# Substitutions in a minibinder against a bacterial DUF3237 protein

An aspartate sits beside a patch of nonpolar side chains on the strands of the target, a bacterial DUF3237 domain-containing protein. A 76-residue minibinder is modelled against this mixed surface. Nothing here is measured: the structures and the effects on binding are all computational predictions.

Target sequence: MTDQAELKADVIEITVSGTFKTEHVFNTPDGILGALTIKGSKGEGSFLGSDDAVLDFKKPSVWKSQYELQEGNITIAKAHPPKKLKRAFEIDFEGEIFNLSPGGSKMRSWTLKNSQGQAICEILPRGGLKRGAYIKIGAEIPLKLLVFSYCLVVKRWQEESAVAAAS

Starting binder: MIEIIISYSKDISEETVKKLIPIVLKIIEENIGKNDFMKIEIETDDGEEVVVGGLFLIKKEGDKKYYKVVLKKPKN

Computed backbone of the complex, before any changes:
């Protein structure tokens, strides 16, 4: 079995720069796992890993809330909202099912769970007026799944910010 | 002490790698130790090739720092 880049830290700090195109750097205490560029208006992204990974986050349909993660020309993950939870995502990552759901509206946190309901990680916004996020890791997770999950959460956070500004 | 690994994607030809090496070394010399991450975009002197990537701090062990430069061809 070929291992993907293994995460050695319990927490990943994501720092954000830029405005129209945002750069999301995935920091650990020992070093940087990679950087994700998100294009503002479309919400699509490109990730470059320090392990040589190149990933693309795409929304194939303007009309459907469906997302893909591609490595080269290969789709390695897909996500869509489950029928009962419009804000949540069901993720198919290389044939394995995960569920990504909000923890609570005031906290804006998100939890990724495997098919058995075990929490794998929690994605939290940084507090106050700071941009970025923390990802708390509770179980072994492939970096590519973590990147995809983060892209989905950012998409939901951007949607929440747009609604708040219109109010 | 600083150690550096340079990784080129398979779609970059050996001829292009030879052109890139001095440019990459200059970028490293000018930028190492200032930031833990830096985006890289390199155009060969003849303008025939553009290569993109990043400079990453990937590991710290005591006083030693390990950096990796990852380079690939841009999407068309």

That aspartate, target Asp52, takes a hydrogen bond from binder Ser7 and a salt bridge from binder Lys68. Nearby, binder Phe56 lies across target Ile32, Gly34, Leu48, Gly49 and Ser50. Each step makes substitutions in the parent, meaning the best binder so far.

## Step 1: Lys59→Thr/Lys68→Asn/Val70→Met

For Lys59→Thr/Lys68→Asn/Val70→Met, the predicted verdict on binding is strongly unfavorable. In the parent, Lys59 makes a backbone hydrogen bond with target Asp30, Lys68 holds target Ser50 and Asp52, and Val70 rests against those two and target Leu48. The variant cannot be placed reliably. Lost charge and added bulk are both plausible causes.

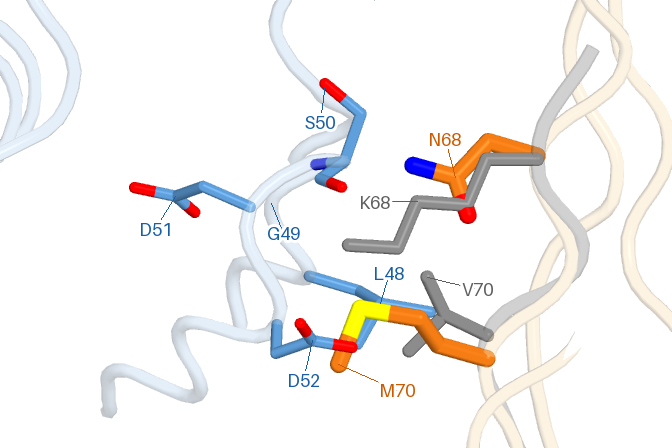
Val70→Met and Lys68→Asn overlaid on the parent's pose, with old side chains gray, new ones orange, and target residues including Leu48, Ser50 and Asp52 blue. These views use one predicted model apiece and draw its polar contacts as dashes; some don't hold up in repeat predictions, and the text doesn't count them.

## Step 2: Phe56→Asn/Lys68→His

In the modelling, Phe56→Asn/Lys68→His appears to compromise binding severely, and no convincing complex emerges. A small polar amide probably cannot replace the ring covering target Ile32 and Leu48, while histidine, mostly uncharged, is a poor salt-bridge partner for target Asp52.

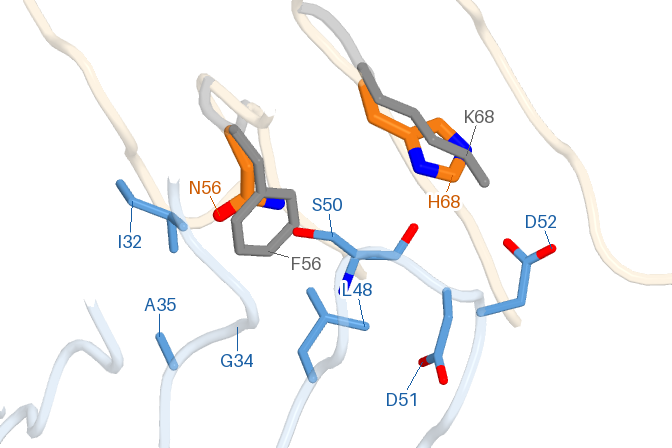
Phe56→Asn and Lys68→His with target Ile32, Leu48, Ser50 and Asp52.

## Step 3: Phe37→Tyr/Leu57→Phe

In the Phe37→Tyr/Leu57→Phe variant, predicted binding is about as strong as in the parent. Tyr37 keeps the ring's packing against target Glu23, Val25 and Ala35 and adds a hydrogen bond to that glutamate. Binder Phe57 retains the backbone pairing with target Ile32 and now meets target Gly31. The extra contacts bring no clear benefit, so the parent stays.

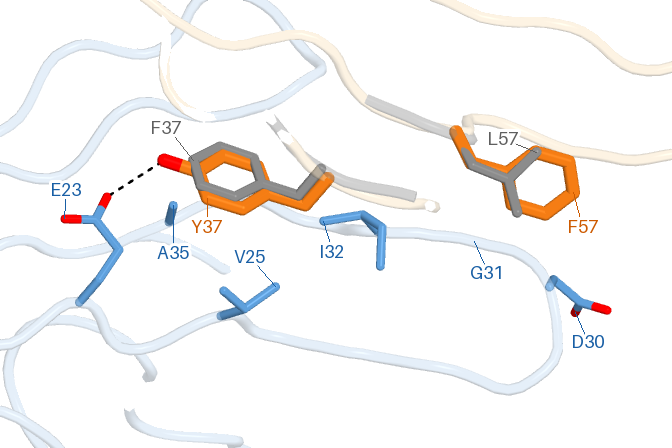
Phe37→Tyr and Leu57→Phe with target Glu23, Val25, Gly31 and Ile32.

## Step 4: Asp36→Gly/Leu57→Phe/Val70→Ala

Looking at Asp36→Gly/Leu57→Phe/Val70→Ala, the computed verdict is very unfavorable, with no dependable pose. Phe57 is tolerated in step 3, so suspicion falls on the two truncations. Glycine removes the side chain that leans on target Ile32, and alanine would cover less of target Leu48.

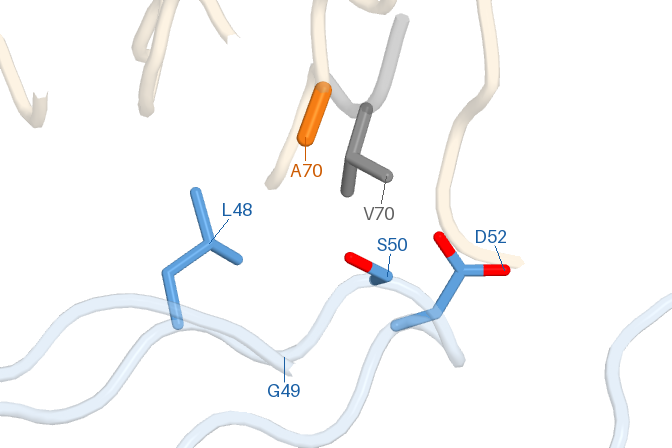
Val70→Ala with target Leu48, Gly49, Ser50 and Asp52.

## Step 5: Phe37→Tyr/Ile42→Val

By the calculation, Phe37→Tyr/Ile42→Val appears to boost binding, and both substitutions are carried forward. Tyrosine again adds a hydrogen bond to target Glu23 while preserving the ring's packing. Binder position 42 has no lasting target contact before or after. The new bond is an attractive explanation, but it also forms in the neutral step 3, so it cannot take sole credit.

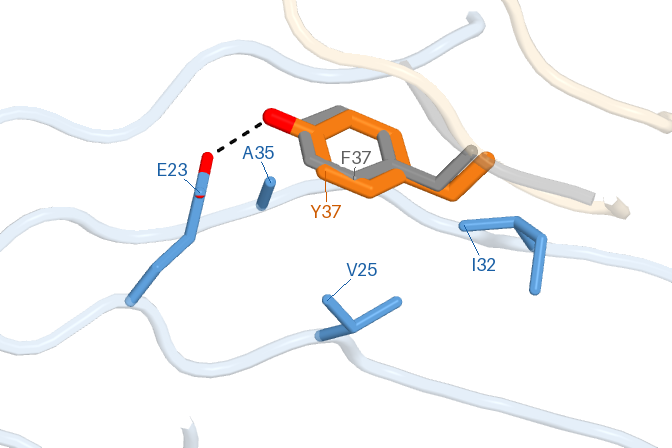
Phe37→Tyr with target Glu23, Val25, Ile32 and Ala35.

## Step 6: Gly54→Val/Lys72→Phe/Lys75→Asn

With Gly54→Val/Lys72→Phe/Lys75→Asn, modelled binding is much weaker than in the parent. There, Gly54 grazes target Leu48, Lys72 lies against target Leu48 and Val54, and Lys75 bonds to target Ser46 and Asp56. The variant's placement is uncertain, but crowding around the leucine or loss of the salt bridge to that aspartate could be responsible.

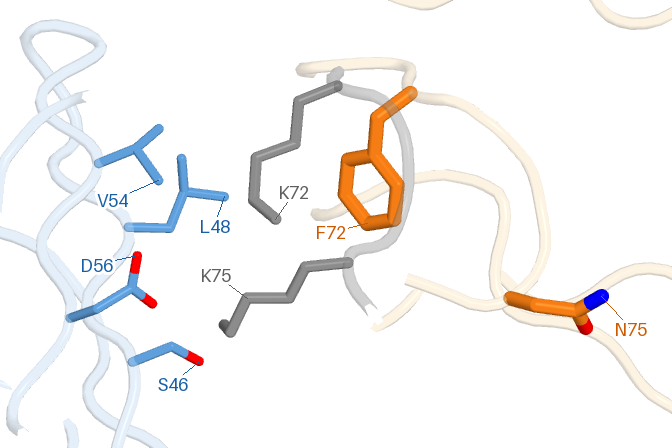
Lys72→Phe and Lys75→Asn with target Ser46, Leu48, Val54 and Asp56.

## Step 7: Lys59→Glu/Lys68→Pro

The prediction for Lys59→Glu/Lys68→Pro is strongly unfavorable, and the binder finds no clear seat. Proline removes the charge that pairs with target Asp52 and, lacking a backbone NH, may disrupt the binder's fourth strand. Glutamate would also bring a like charge near target Asp30.

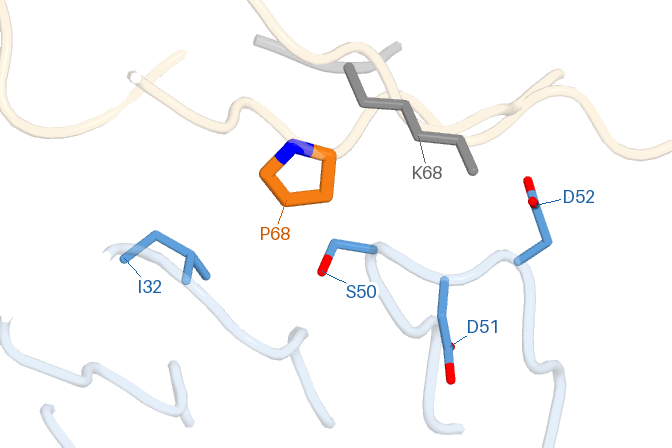
Lys68→Pro overlaid on the parent's pose, with target Ser50, Asp51 and Asp52.

## Step 8: Tyr37→Val/Lys59→Thr/Lys72→Glu

As computed, Tyr37→Val/Lys59→Thr/Lys72→Glu appears to weaken binding greatly. Valine lacks the ring and hydroxyl that engage target Glu23, and glutamate reverses the charge beside target Leu48 and Val54, on an already acidic face. Without a trustworthy pose, both explanations remain conjecture.

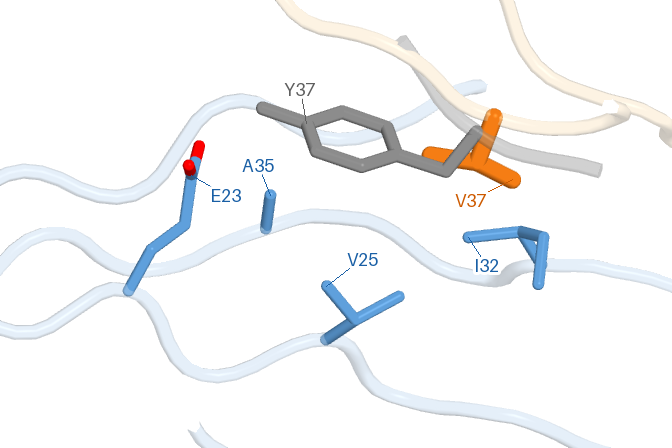
Tyr37→Val overlaid on the parent's pose, with target Glu23, Val25, Ile32 and Ala35.

## Step 9: Ser9→Asn/Glu30→Lys/Glu49→Ile

In the Ser9→Asn/Glu30→Lys/Glu49→Ile variant, predicted binding is much stronger, and it becomes the parent. Binder Ser9 has no persistent contact, whereas Asn9 reaches from its loop to hydrogen-bond to the backbone of target Asp52 and rest on target Val54. Binder Lys68 gains packing against target Ser50, while binder Lys60 loses its hydrogen bond to target Pro29.

Binder positions 30, in the helix, and 49, in the third strand, stay out of the interface. Removing two negative charges may still help against an acidic site, so the gain belongs to the trio.

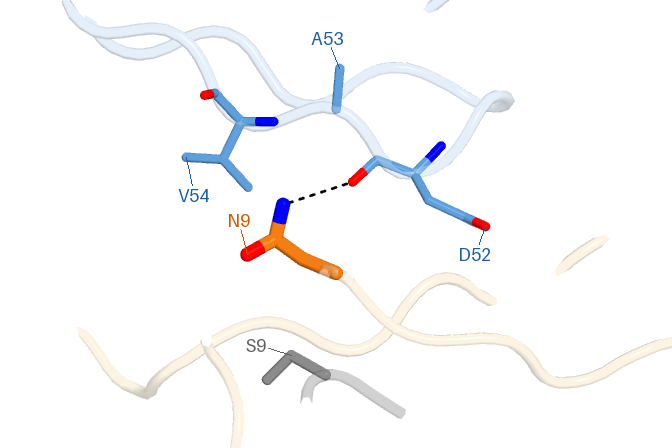
Ser9→Asn with target Asp52, Ala53 and Val54.

## Step 10: Tyr8→Lys/Gly54→Ser

Looking at Tyr8→Lys/Gly54→Ser, the modelled verdict is very unfavorable. Before and after, binder position 8 only brushes target Asp52, as position 54 does target Leu48. The losses lie elsewhere: binder Asp36 leaves target Ile32, and binder Lys72 leaves target Leu48. This hints at a shift in seating that the local contacts do not explain.

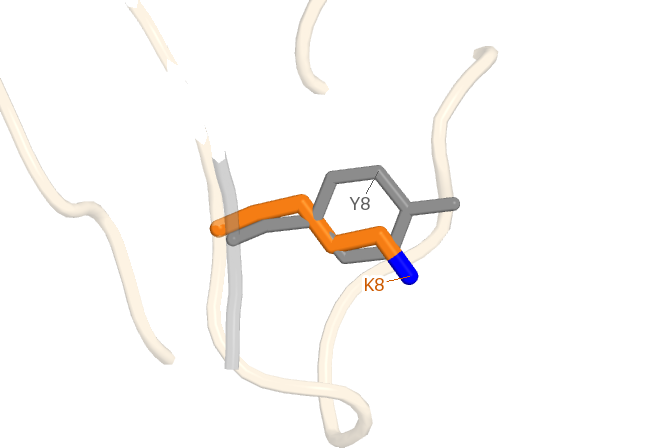
Tyr8→Lys, with no target residue near enough to be drawn.

## Step 11: Phe56→Met/Lys60→Ile/Asn76→Gln

Phe56→Met/Lys60→Ile/Asn76→Gln is predicted to compromise binding. Methionine covers the same target residues as phenylalanine, though a flexible chain may fit over the target's glycines less well than a flat ring. Binder positions 60 and 76 are marginal contacts already. Elsewhere, binder Asp36 comes off target Ile32, and binder Lys75 loses its salt bridge to target Asp56.

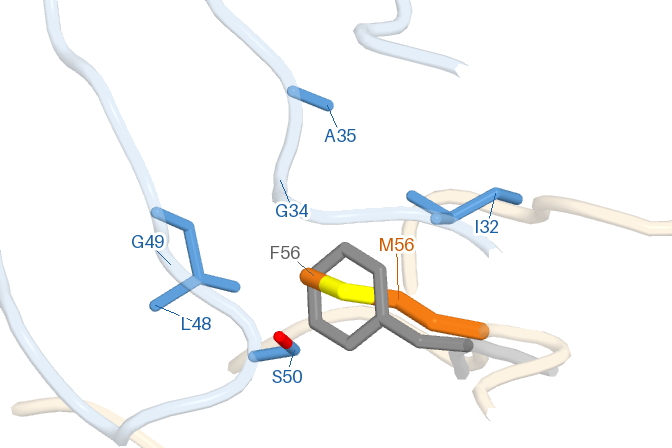
Phe56→Met with target Ile32, Gly34, Leu48, Gly49 and Ser50.

## Step 12: Ser7→Pro/Phe56→Pro/Leu57→Phe

With Ser7→Pro/Phe56→Pro/Leu57→Phe, expected binding is far weaker than in the parent, and the complex is poorly defined. The substitutions remove a hydroxyl that bonds to target Asp52 and the central aromatic ring. Both prolines fall in strands, and Pro56 may distort the neighboring backbone pairing with target Ile32.

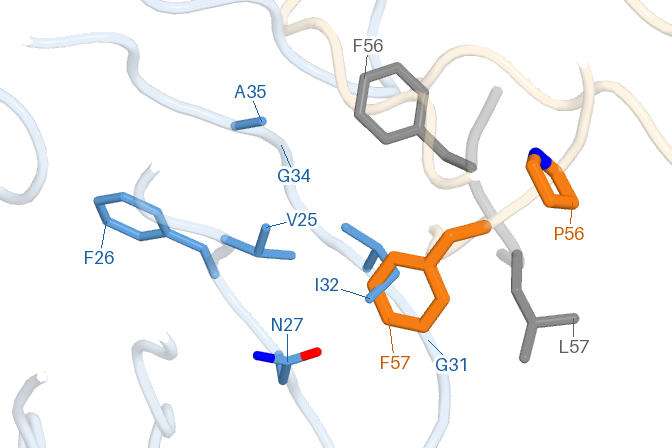
Phe56→Pro and Leu57→Phe overlaid on the parent's pose, with target Val25, Gly31, Ile32 and Gly34.

## Step 13: Tyr37→Arg/Lys59→Tyr

For Tyr37→Arg/Lys59→Tyr, the computed verdict is strongly unfavorable, with no reliable arrangement. Arginine could in principle pair with target Glu23, but probably replaces the ring poorly over target Val25 and Ala35. Binder Lys59 only skims target Asp30 in this parent, though its replacement may contribute too.

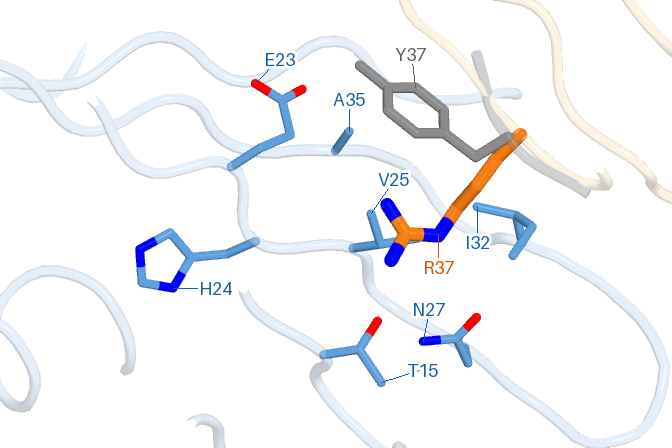
Tyr37→Arg overlaid on the parent's pose, with target Glu23, Val25, Ile32 and Ala35.

## Step 14: Tyr37→Val/Lys59→Glu/Asn76→Gln

In the modelling, Tyr37→Val/Lys59→Glu/Asn76→Gln appears to impair binding severely. Val37 touches target Val25 and Ile32 but gives up target Glu23 and Ala35, while binder Asp36 and Phe56 both lose that isoleucine. Binder Glu59 remains peripheral and Gln76 has no stable contact. The missing ring is a likely cause, although every variant altering binder Lys59 also fares badly.

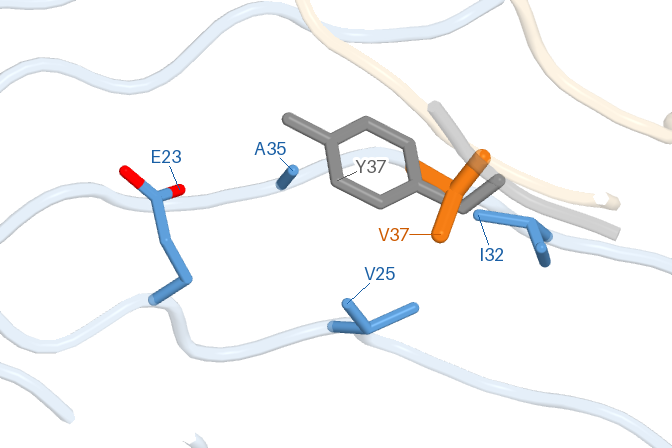
Tyr37→Val with target Glu23, Val25, Ile32 and Ala35.

## Step 15: Asn9→Pro/Tyr37→Ser/Val70→Ile

In the Asn9→Pro/Tyr37→Ser/Val70→Ile variant, predicted binding is much weaker than in the parent, and the pose is unresolved. Proline lacks the amide offered to target Asp52, serine is too small to replace the ring on target Val25, and isoleucine adds bulk against target Leu48. Any of these could matter.

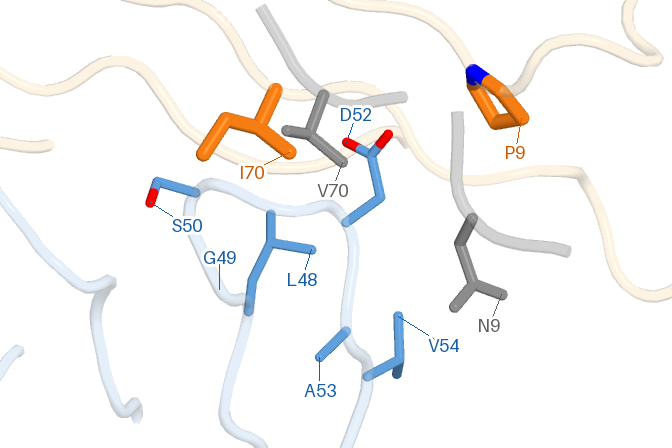
Val70→Ile and Asn9→Pro with target Leu48, Ser50, Asp52 and Val54.

## Step 16: Ser7→Asn/Leu57→Met/Lys75→Glu

Looking at Ser7→Asn/Leu57→Met/Lys75→Glu, the prediction is very unfavorable. Asn7 loses serine's hydrogen bond to target Asp52, and nearby binder Asn9 lets go of target Asp52 and Val54. Glu75 forfeits the salt bridge to target Asp56. Met57 keeps the backbone pairing and adds contact with target Gly31, so the polar losses seem the likelier cause.

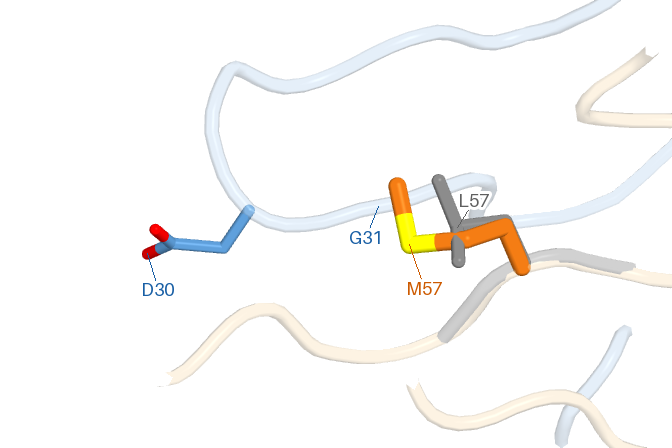
Leu57→Met with target Asp30 and Gly31.

## Step 17: Ile4→Leu/Tyr8→Lys/Ile28→Val

As computed, Ile4→Leu/Tyr8→Lys/Ile28→Val appears to boost binding, and all three are kept. Binder positions 4 and 28 make no sustained target contact, and Lys8, like tyrosine, only brushes target Asp52, so the contacts leave the gain unexplained. Tolerance of Lys8 here points toward Gly54→Ser as the trouble in step 10, without proving it.

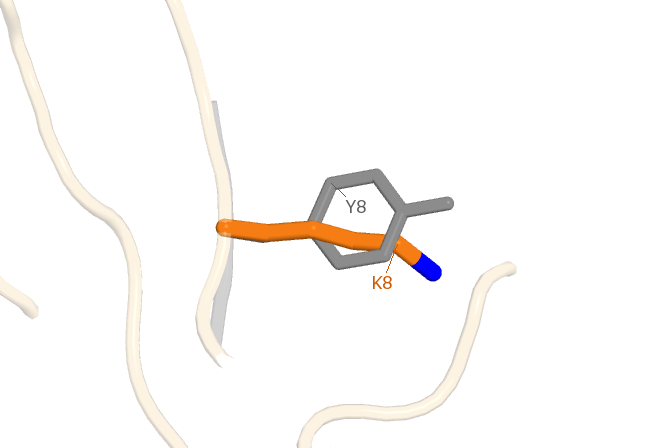
Tyr8→Lys, with no target residue within drawing distance.

## The resulting design

The best design comes from step 17 and is predicted to bind far better than the start, with a confidently modelled interface. It carries Ile4→Leu/Tyr8→Lys/Ser9→Asn/Ile28→Val/Glu30→Lys/Phe37→Tyr/Ile42→Val/Glu49→Ile.

Final binder: MIELIISKNKDISEETVKKLIPIVLKIVEKNIGKNDYMKIEVETDDGEIVVVGGLFLIKKEGDKKYYKVVLKKPKN

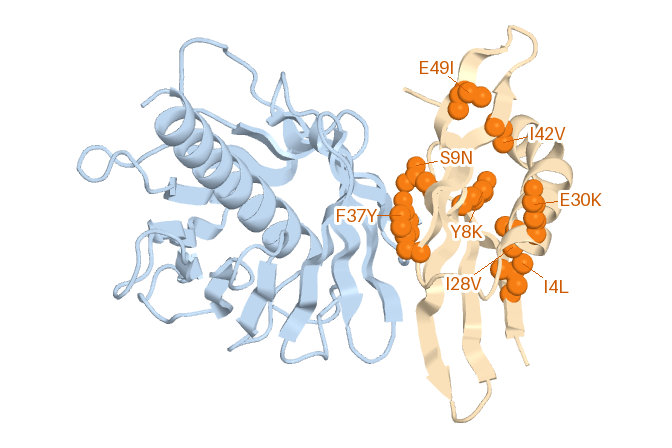
The final complex, with the target pale blue, the binder pale orange, and side chains that differ from the start as orange spheres.

## What this target wants

The predictions favor aromatic rings on the nonpolar patch: binder Phe56 across target Ile32, Leu48 and the adjacent glycines, and binder Tyr37 on target Val25, Ile32 and Ala35, with a hydrogen bond to target Glu23. Binder Val70 and Lys72 add packing around target Leu48, and binder Leu57 pairs with target Ile32 through its backbone. Around target Asp52, they favor a small hydroxyl at binder position 7, an amide at 9 and a positive charge at 68, while binder Lys39 answers target Glu23.

Because the substitutions come in groups, the warnings are inferences. The predictions argue against losing either ring, resizing binder Val70, enlarging binder Gly54, putting proline in the contacting strands, and turning lysines near this acidic surface into glutamates.